# Designing a minibinder against a Paenibacillus DUF1854 domain-containing protein

Target sequence: MSKLVYLNRSKPVVRIFRSQAGSISMEIDHEVYSKISIVRCFPYTIPDKHISVKSESGAELYTIDCLSQLSEESRLVVEEALRERYMIPRITRIASIKKRGAYWSWSVDTDYGATRLMMMNLHETIRQITPARWIVTDQDGRRFEFSKNESLDAHSLKQWGSIKFQ

Starting binder: MSEPREFSEAEARELARDILFYIESVGDELPSPMRFMLDSFREQYGFESDEEALAYMEELLEAER

Predicted structure:
């Protein structure tokens, strides 16, 4: 038996759906697993690849190599579950960025409401994904998406420019 | 002396961030894709245990200052 099936790539038929109670289930090869969890393996580097599906007890059931492999219905459920688990709101406005002793305090508006981020080390908490997109992680582990090319006014860009990170 | 360039220093730090975050936030056994990457990391660097590799990963992130 091959360790990784390198010679014969077959993909089982997978359906991922919400139950009436709101938990997520997966049907694979005519078997249904209830109350599964969906977690990213590489949330910082390749957040949309290698998504792990785990049983209620935490056992690995399946790996989604990339979201495009799923039917549209299943993909929407997975994307919603990932948003809920990783809480990646988009920053739509930066009201202020200030240093408060050992911490940086960011007052921002997001598509999920206004909030304040507290971070100690910007180099460890701000990660560039593309030339124009960053993930900002506060000290509580909440992650926010920032896009320099879209949806930011001149004030927000000035606030962003006031910090010297590369 | 460097081996084939499977993990540059930057790539090692990126992997360290992903693995350490998963352990802190999820805390169960590593999924197969992460297990594969950690095993590859251990083989490249000659670590005999996960604990040794994880300690090095913590050092990589601390030295980033």

All structures here are computed, so every effect on binding is a prediction rather than a measurement.

1. What does E64K do, reversing a charge in the binder's third helix where E64 has no steady contact with the target? Predicted binding stays about the same. K64 finds no lasting partner either, which probably explains the indifference, and the starting binder remains the best design so far.

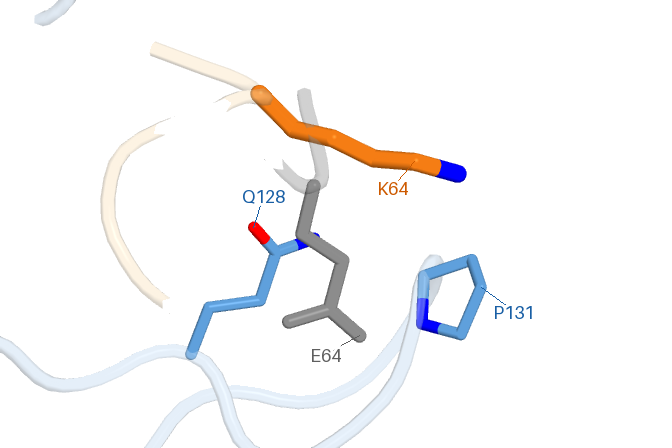
E64K near target Q128 and P131, with the old binder laid onto the new pose, the old side chain gray, the new one orange and target residues blue. Each close-up shows one of several predicted models, with close polar atoms joined by dashes; a bond that most other predictions lack is treated as absent in the text.

2. In the second helix, M34 rests against the target's C41 and F42, so how does M34Y fare? It is predicted to destabilize the complex greatly and is dropped. The variant has no reliable modelled placement, so its contacts are unknown. A rigid aromatic ring may not fit where a flexible methionine does.

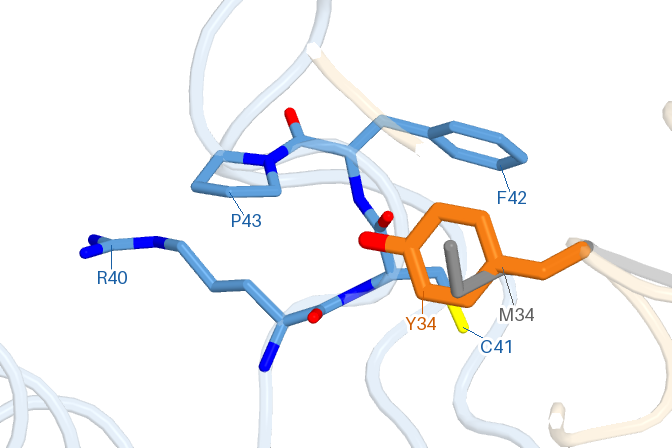
M34Y laid onto the earlier design's pose, beside target R40, C41, F42 and P43.

3. What about D18W in the first helix, where D18 lies against the target's F42, P43, Y44 and T45 and hydrogen-bonds to T45 and the Y44 backbone? A large weakening of binding is predicted, so D18 stays. No dependable pose emerges. Tryptophan cannot accept hydrogen bonds as a carboxylate does, and it probably crowds this target loop.

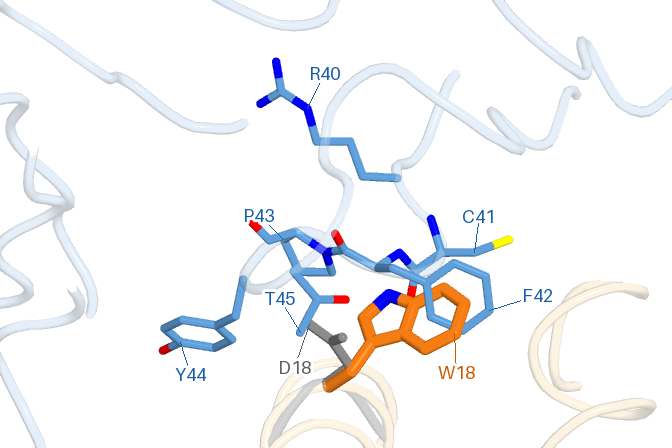
D18W laid onto the earlier design's pose, beside target R40 through T45.

4. S25, further along the first helix, makes no steady contact with the target; what follows from S25Q? The change is predicted to strengthen binding, giving a new best design so far. Q25 hydrogen-bonds to the target's R143, plausibly because it reaches further than serine. The pose also shifts: binder V26 now leans on target K54, while binder D28 loses its packing there and E29 its backbone hydrogen bond.

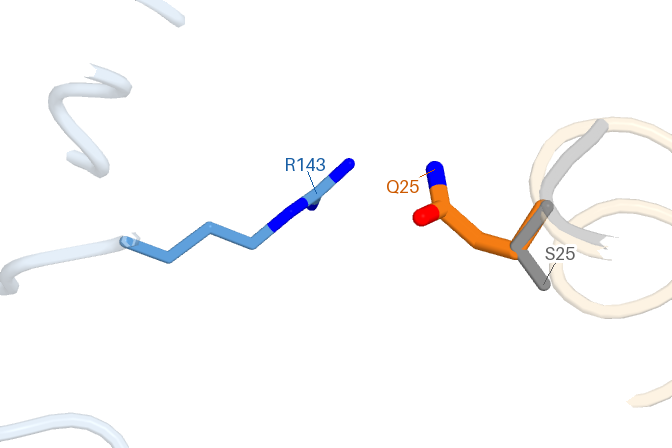
S25Q and target R143, with the old binder laid onto the new pose.

5. With Q25 in place, what happens when F21Q alters a first-helix residue that packs against the target's P43 and Y44? It is predicted to destabilize the complex and is set aside. Q21 keeps P43 but loses Y44. Binder D18 gains a hydrogen bond to the target's T45 backbone and V26 meets target V39, but these apparently cannot offset putting a polar amide against two rings.

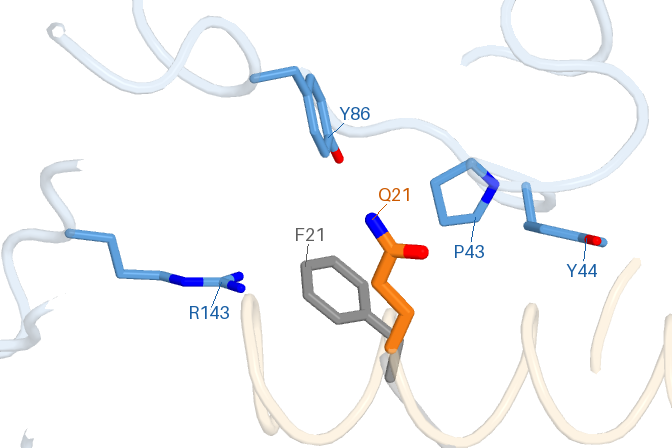
F21Q with target P43, Y44, Y86 and R143.

6. And how does F21M do against the same target pair, P43 and Y44? Binding is predicted to be essentially unchanged, so F21 stays for now. M21 retains both contacts, suggesting that nonpolar surface matters more here than an aromatic ring. In a shifted pose, binder E14 meets target Y44, Q25 meets target Y86, and D18 bonds to the target's T45 backbone.

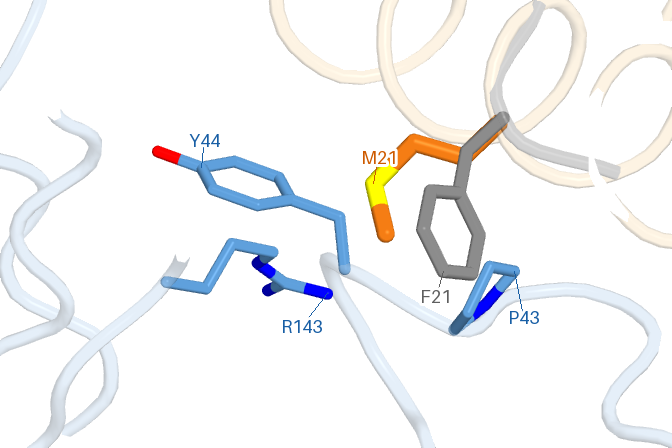
F21M with target P43, Y44 and R143, the old binder laid onto the new pose.

7. L15 in the first helix only grazes the target's F42; what does L15A do? The change is predicted to weaken binding and is not kept. A15 has no steady target contact. So small a loss hardly explains the result, and leucine may instead help hold the binder's helices together.

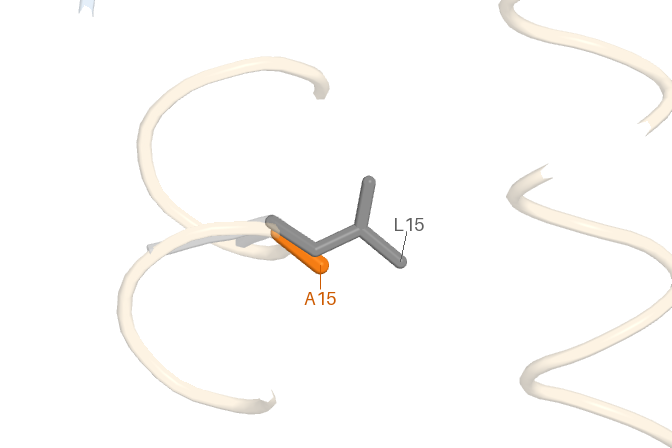
L15A with the old binder laid onto the new pose and no target residue close enough to draw.

8. How does Q25L fare, given that Q25 hydrogen-bonds to the target's R143? It is predicted to destabilize the complex severely, and Q25 remains. L25 packs against target Y86 and R143, binder V26 moves from target K54 to V39, and D18 gains the bond to the target's T45 backbone. Leucine's side chain cannot hydrogen-bond, and the added packing seems a poor substitute.

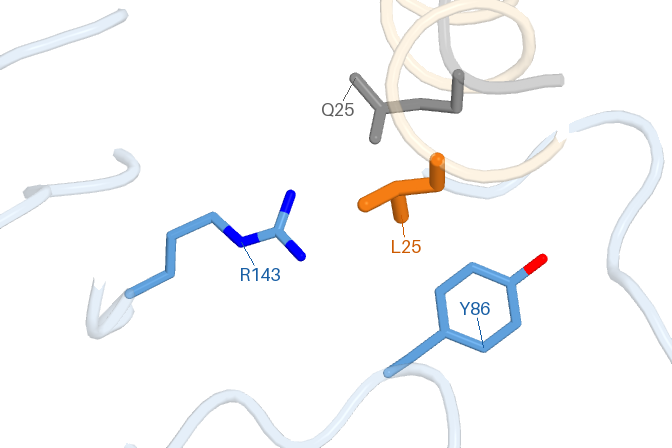
Q25L with target Y86 and R143.

9. What does D18W do in the binder that carries Q25, where D18 still grips the target's loop from F42 to T45? Predicted binding again weakens sharply, and the change is discarded. Once more there is no trustworthy pose, consistent with this loop needing a compact hydrogen-bond acceptor.

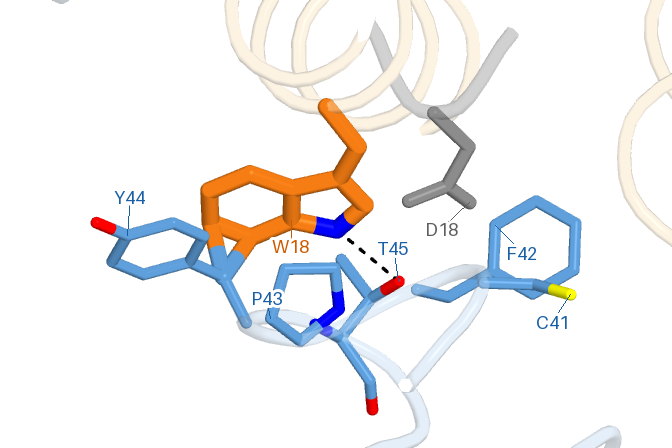
D18W with target C41, F42, P43, Y44 and T45.

10. Suppose Q25A replaces the glutamine bonded to the target's R143; what then? A large loss of stability is predicted for the complex, so Q25 is retained. A25 merely brushes target R85. Serine, leucine and alanine all trail glutamine, suggesting that this position benefits from reach and polarity together.

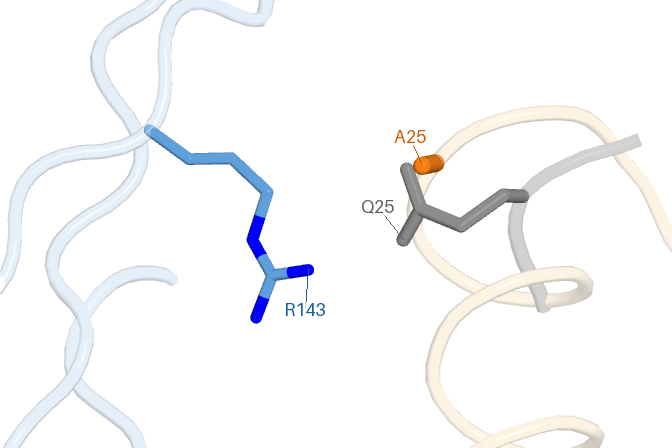
Q25A with target R143.

11. R17 in the first helix lies against the target's Y44, so what comes of R17E? This change is predicted to weaken binding greatly and is left behind. E17 still touches Y44, binder V26 trades target K54 for V39, and E29 regains its backbone bond to K54. These contacts do not explain the loss. Possibly the tyrosine ring prefers a positive neighbor, or another acid sits badly beside the binder's E14 and D18.

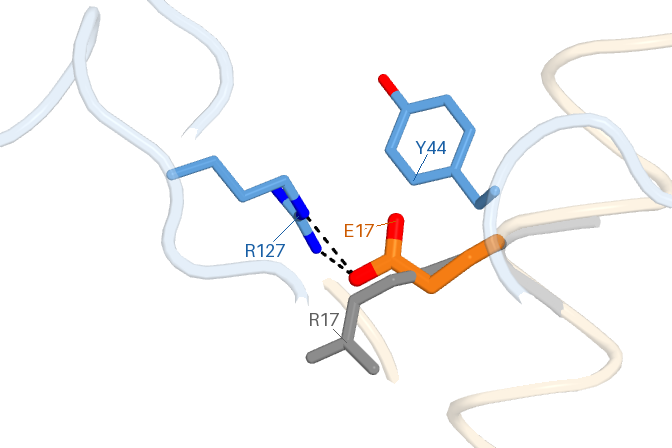
R17E with target Y44 and R127, the old binder laid onto the new pose.

12. What happens when E3D, in a binder loop with no steady target contact, accompanies M34Y, at the methionine touching the target's C41 and F42? The pair is predicted to destabilize the complex heavily, and neither is kept. The pose is too uncertain to read. Tyrosine is the likelier cause, since M34Y alone behaves similarly in the starting binder.

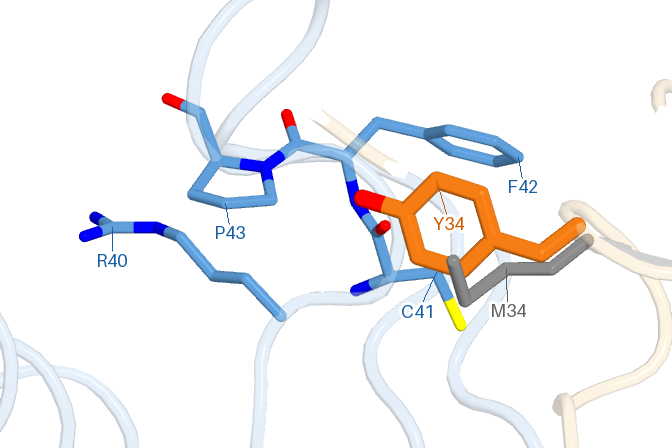
M34Y laid onto the earlier design's pose, near target R40, C41, F42 and P43.

13. How do F21M and V26I fare together in the first helix, where F21 touches the target's P43 and Y44, and V26 its K54? They are predicted to stabilize the complex, and both enter the best design so far. M21 keeps both partners, while I26 settles against target V39 and R85. Binder D18 and E29 gain hydrogen bonds involving the target's T45 and K54, respectively. Since F21M alone makes little difference, the larger nonpolar reach of I26 probably helps, although it may depend on M21.

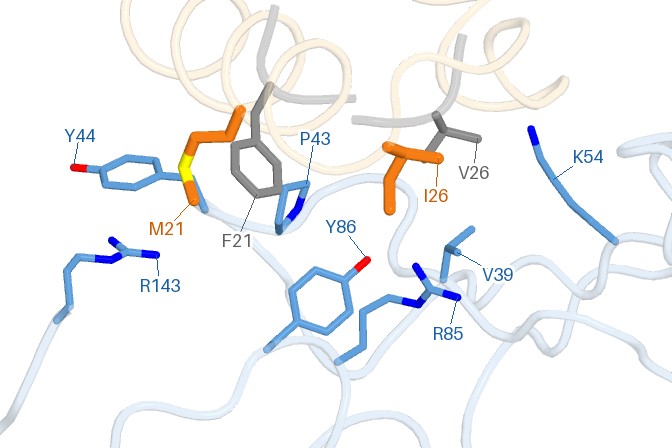
F21M and V26I with target V39, P43, Y44, K54, R85, Y86 and R143.

14. What does M34A do to this design, in which M34 still contacts the target's C41 and F42? Stronger binding is predicted, and A34 joins the best design so far. Alanine touches only F42. Taken with the tyrosine results, this suggests a tight space where a small, helix-friendly residue lets the binder sit more comfortably.

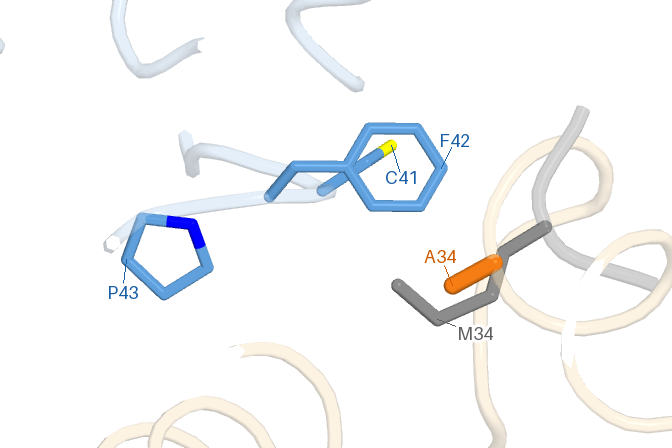
M34A with target C41, F42 and P43.

15. R65, at the binder's tail, has no steady target contact; does R65K matter? The predicted stability of the complex hardly moves, and R65 stays. K65 keeps the charge and likewise lacks a partner, so the interface probably sees no difference.

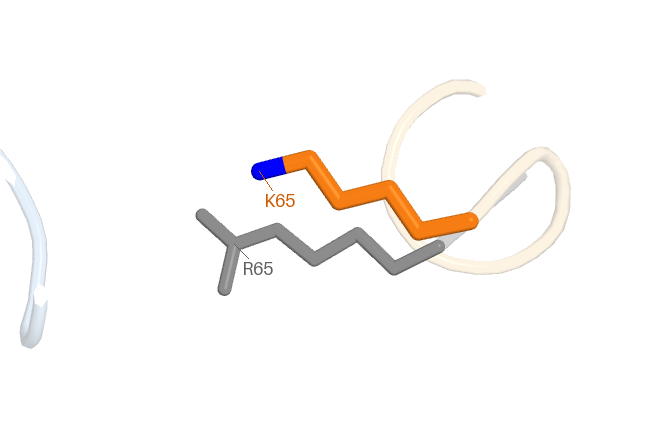
R65K with the old binder laid onto the new pose and no target residue near enough to draw.

16. What about E24V with Q25F in the first helix, where E24 has no steady partner and Q25 now rests on the target's Y86? Together they are predicted to weaken binding, and neither is adopted. V24 touches target I135, while F25 packs against target Y86, I88 and R143 and gains a backbone hydrogen bond with R143. The richer contacts do not explain the outcome. Losing polar side chains may be costly, but neither change is isolated.

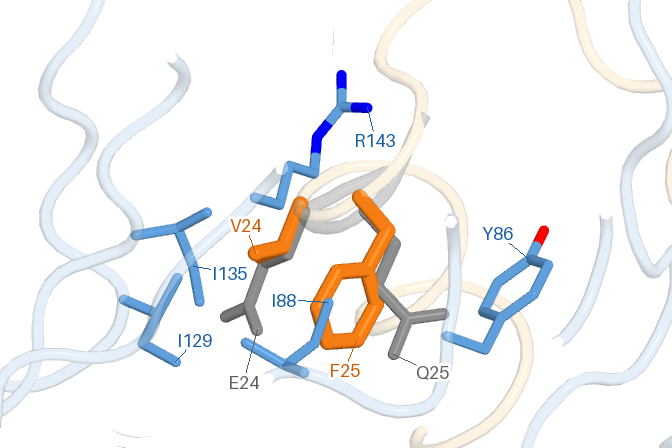
E24V and Q25F with target Y86, I88, I129, I135 and R143, the old binder laid onto the new pose.

17. In the loop before the second helix, P31 sits against the target's C41 and S52; what does P31A do? It is predicted to destabilize the complex, so P31 stays. A31 only skims target C41, S52, K54 and E60. Binder Y22 gains contact with target C41, but A34 loses target F42. Proline likely both fills this spot and stiffens the loop that positions the second helix.

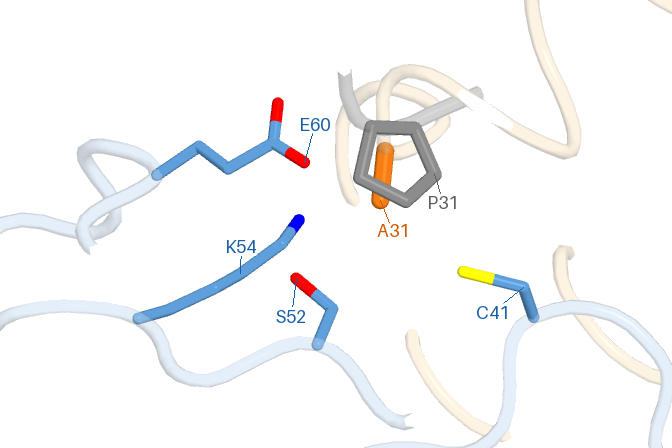
P31A with target C41, S52, K54 and E60.

The best design overall comes from trial 14 and carries F21M, S25Q, V26I and M34A. It has a confidently modelled interface and is predicted to bind far more strongly than the starting binder.

Final binder: MSEPREFSEAEARELARDILMYIEQIGDELPSPARFMLDSFREQYGFESDEEALAYMEELLEAER

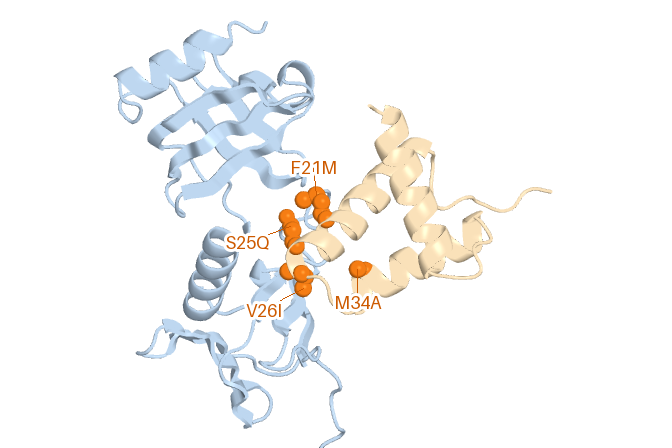
The final complex, with the target pale blue, the binder pale orange and side chains that differ from the start as orange spheres.

The predictions favor a binder built around the target's loop from C41 to T45. At binder position 18 they favor aspartate, hydrogen-bonding to T45 and the loop's backbone, flanked by arginine at 17 against Y44 and phenylalanine or methionine at 21 against P43 and Y44. Glutamine suits position 25, near target Y86 and R143, although its bond to R143 does not persist in the final model. Isoleucine at 26, alongside M21, covers target V39. Leucine is preferred at 15, proline at 31 against target C41 and S52, and a small residue at 34 against target F42.

Other contacts persist but are untested: binder Y22 and E29 hydrogen-bond to target K54, S32 bonds to target E60, E14 touches target T45, and P33 and M37 help cover target F42. The predictions argue against bulky aromatics at 18 and 34, an acid at 17, glutamine at 21, alanine at 15 or 31, and leucine or alanine at 25. The changes at 64 and 65 make little predicted difference, and added contacts alone are no guarantee of stronger predicted binding.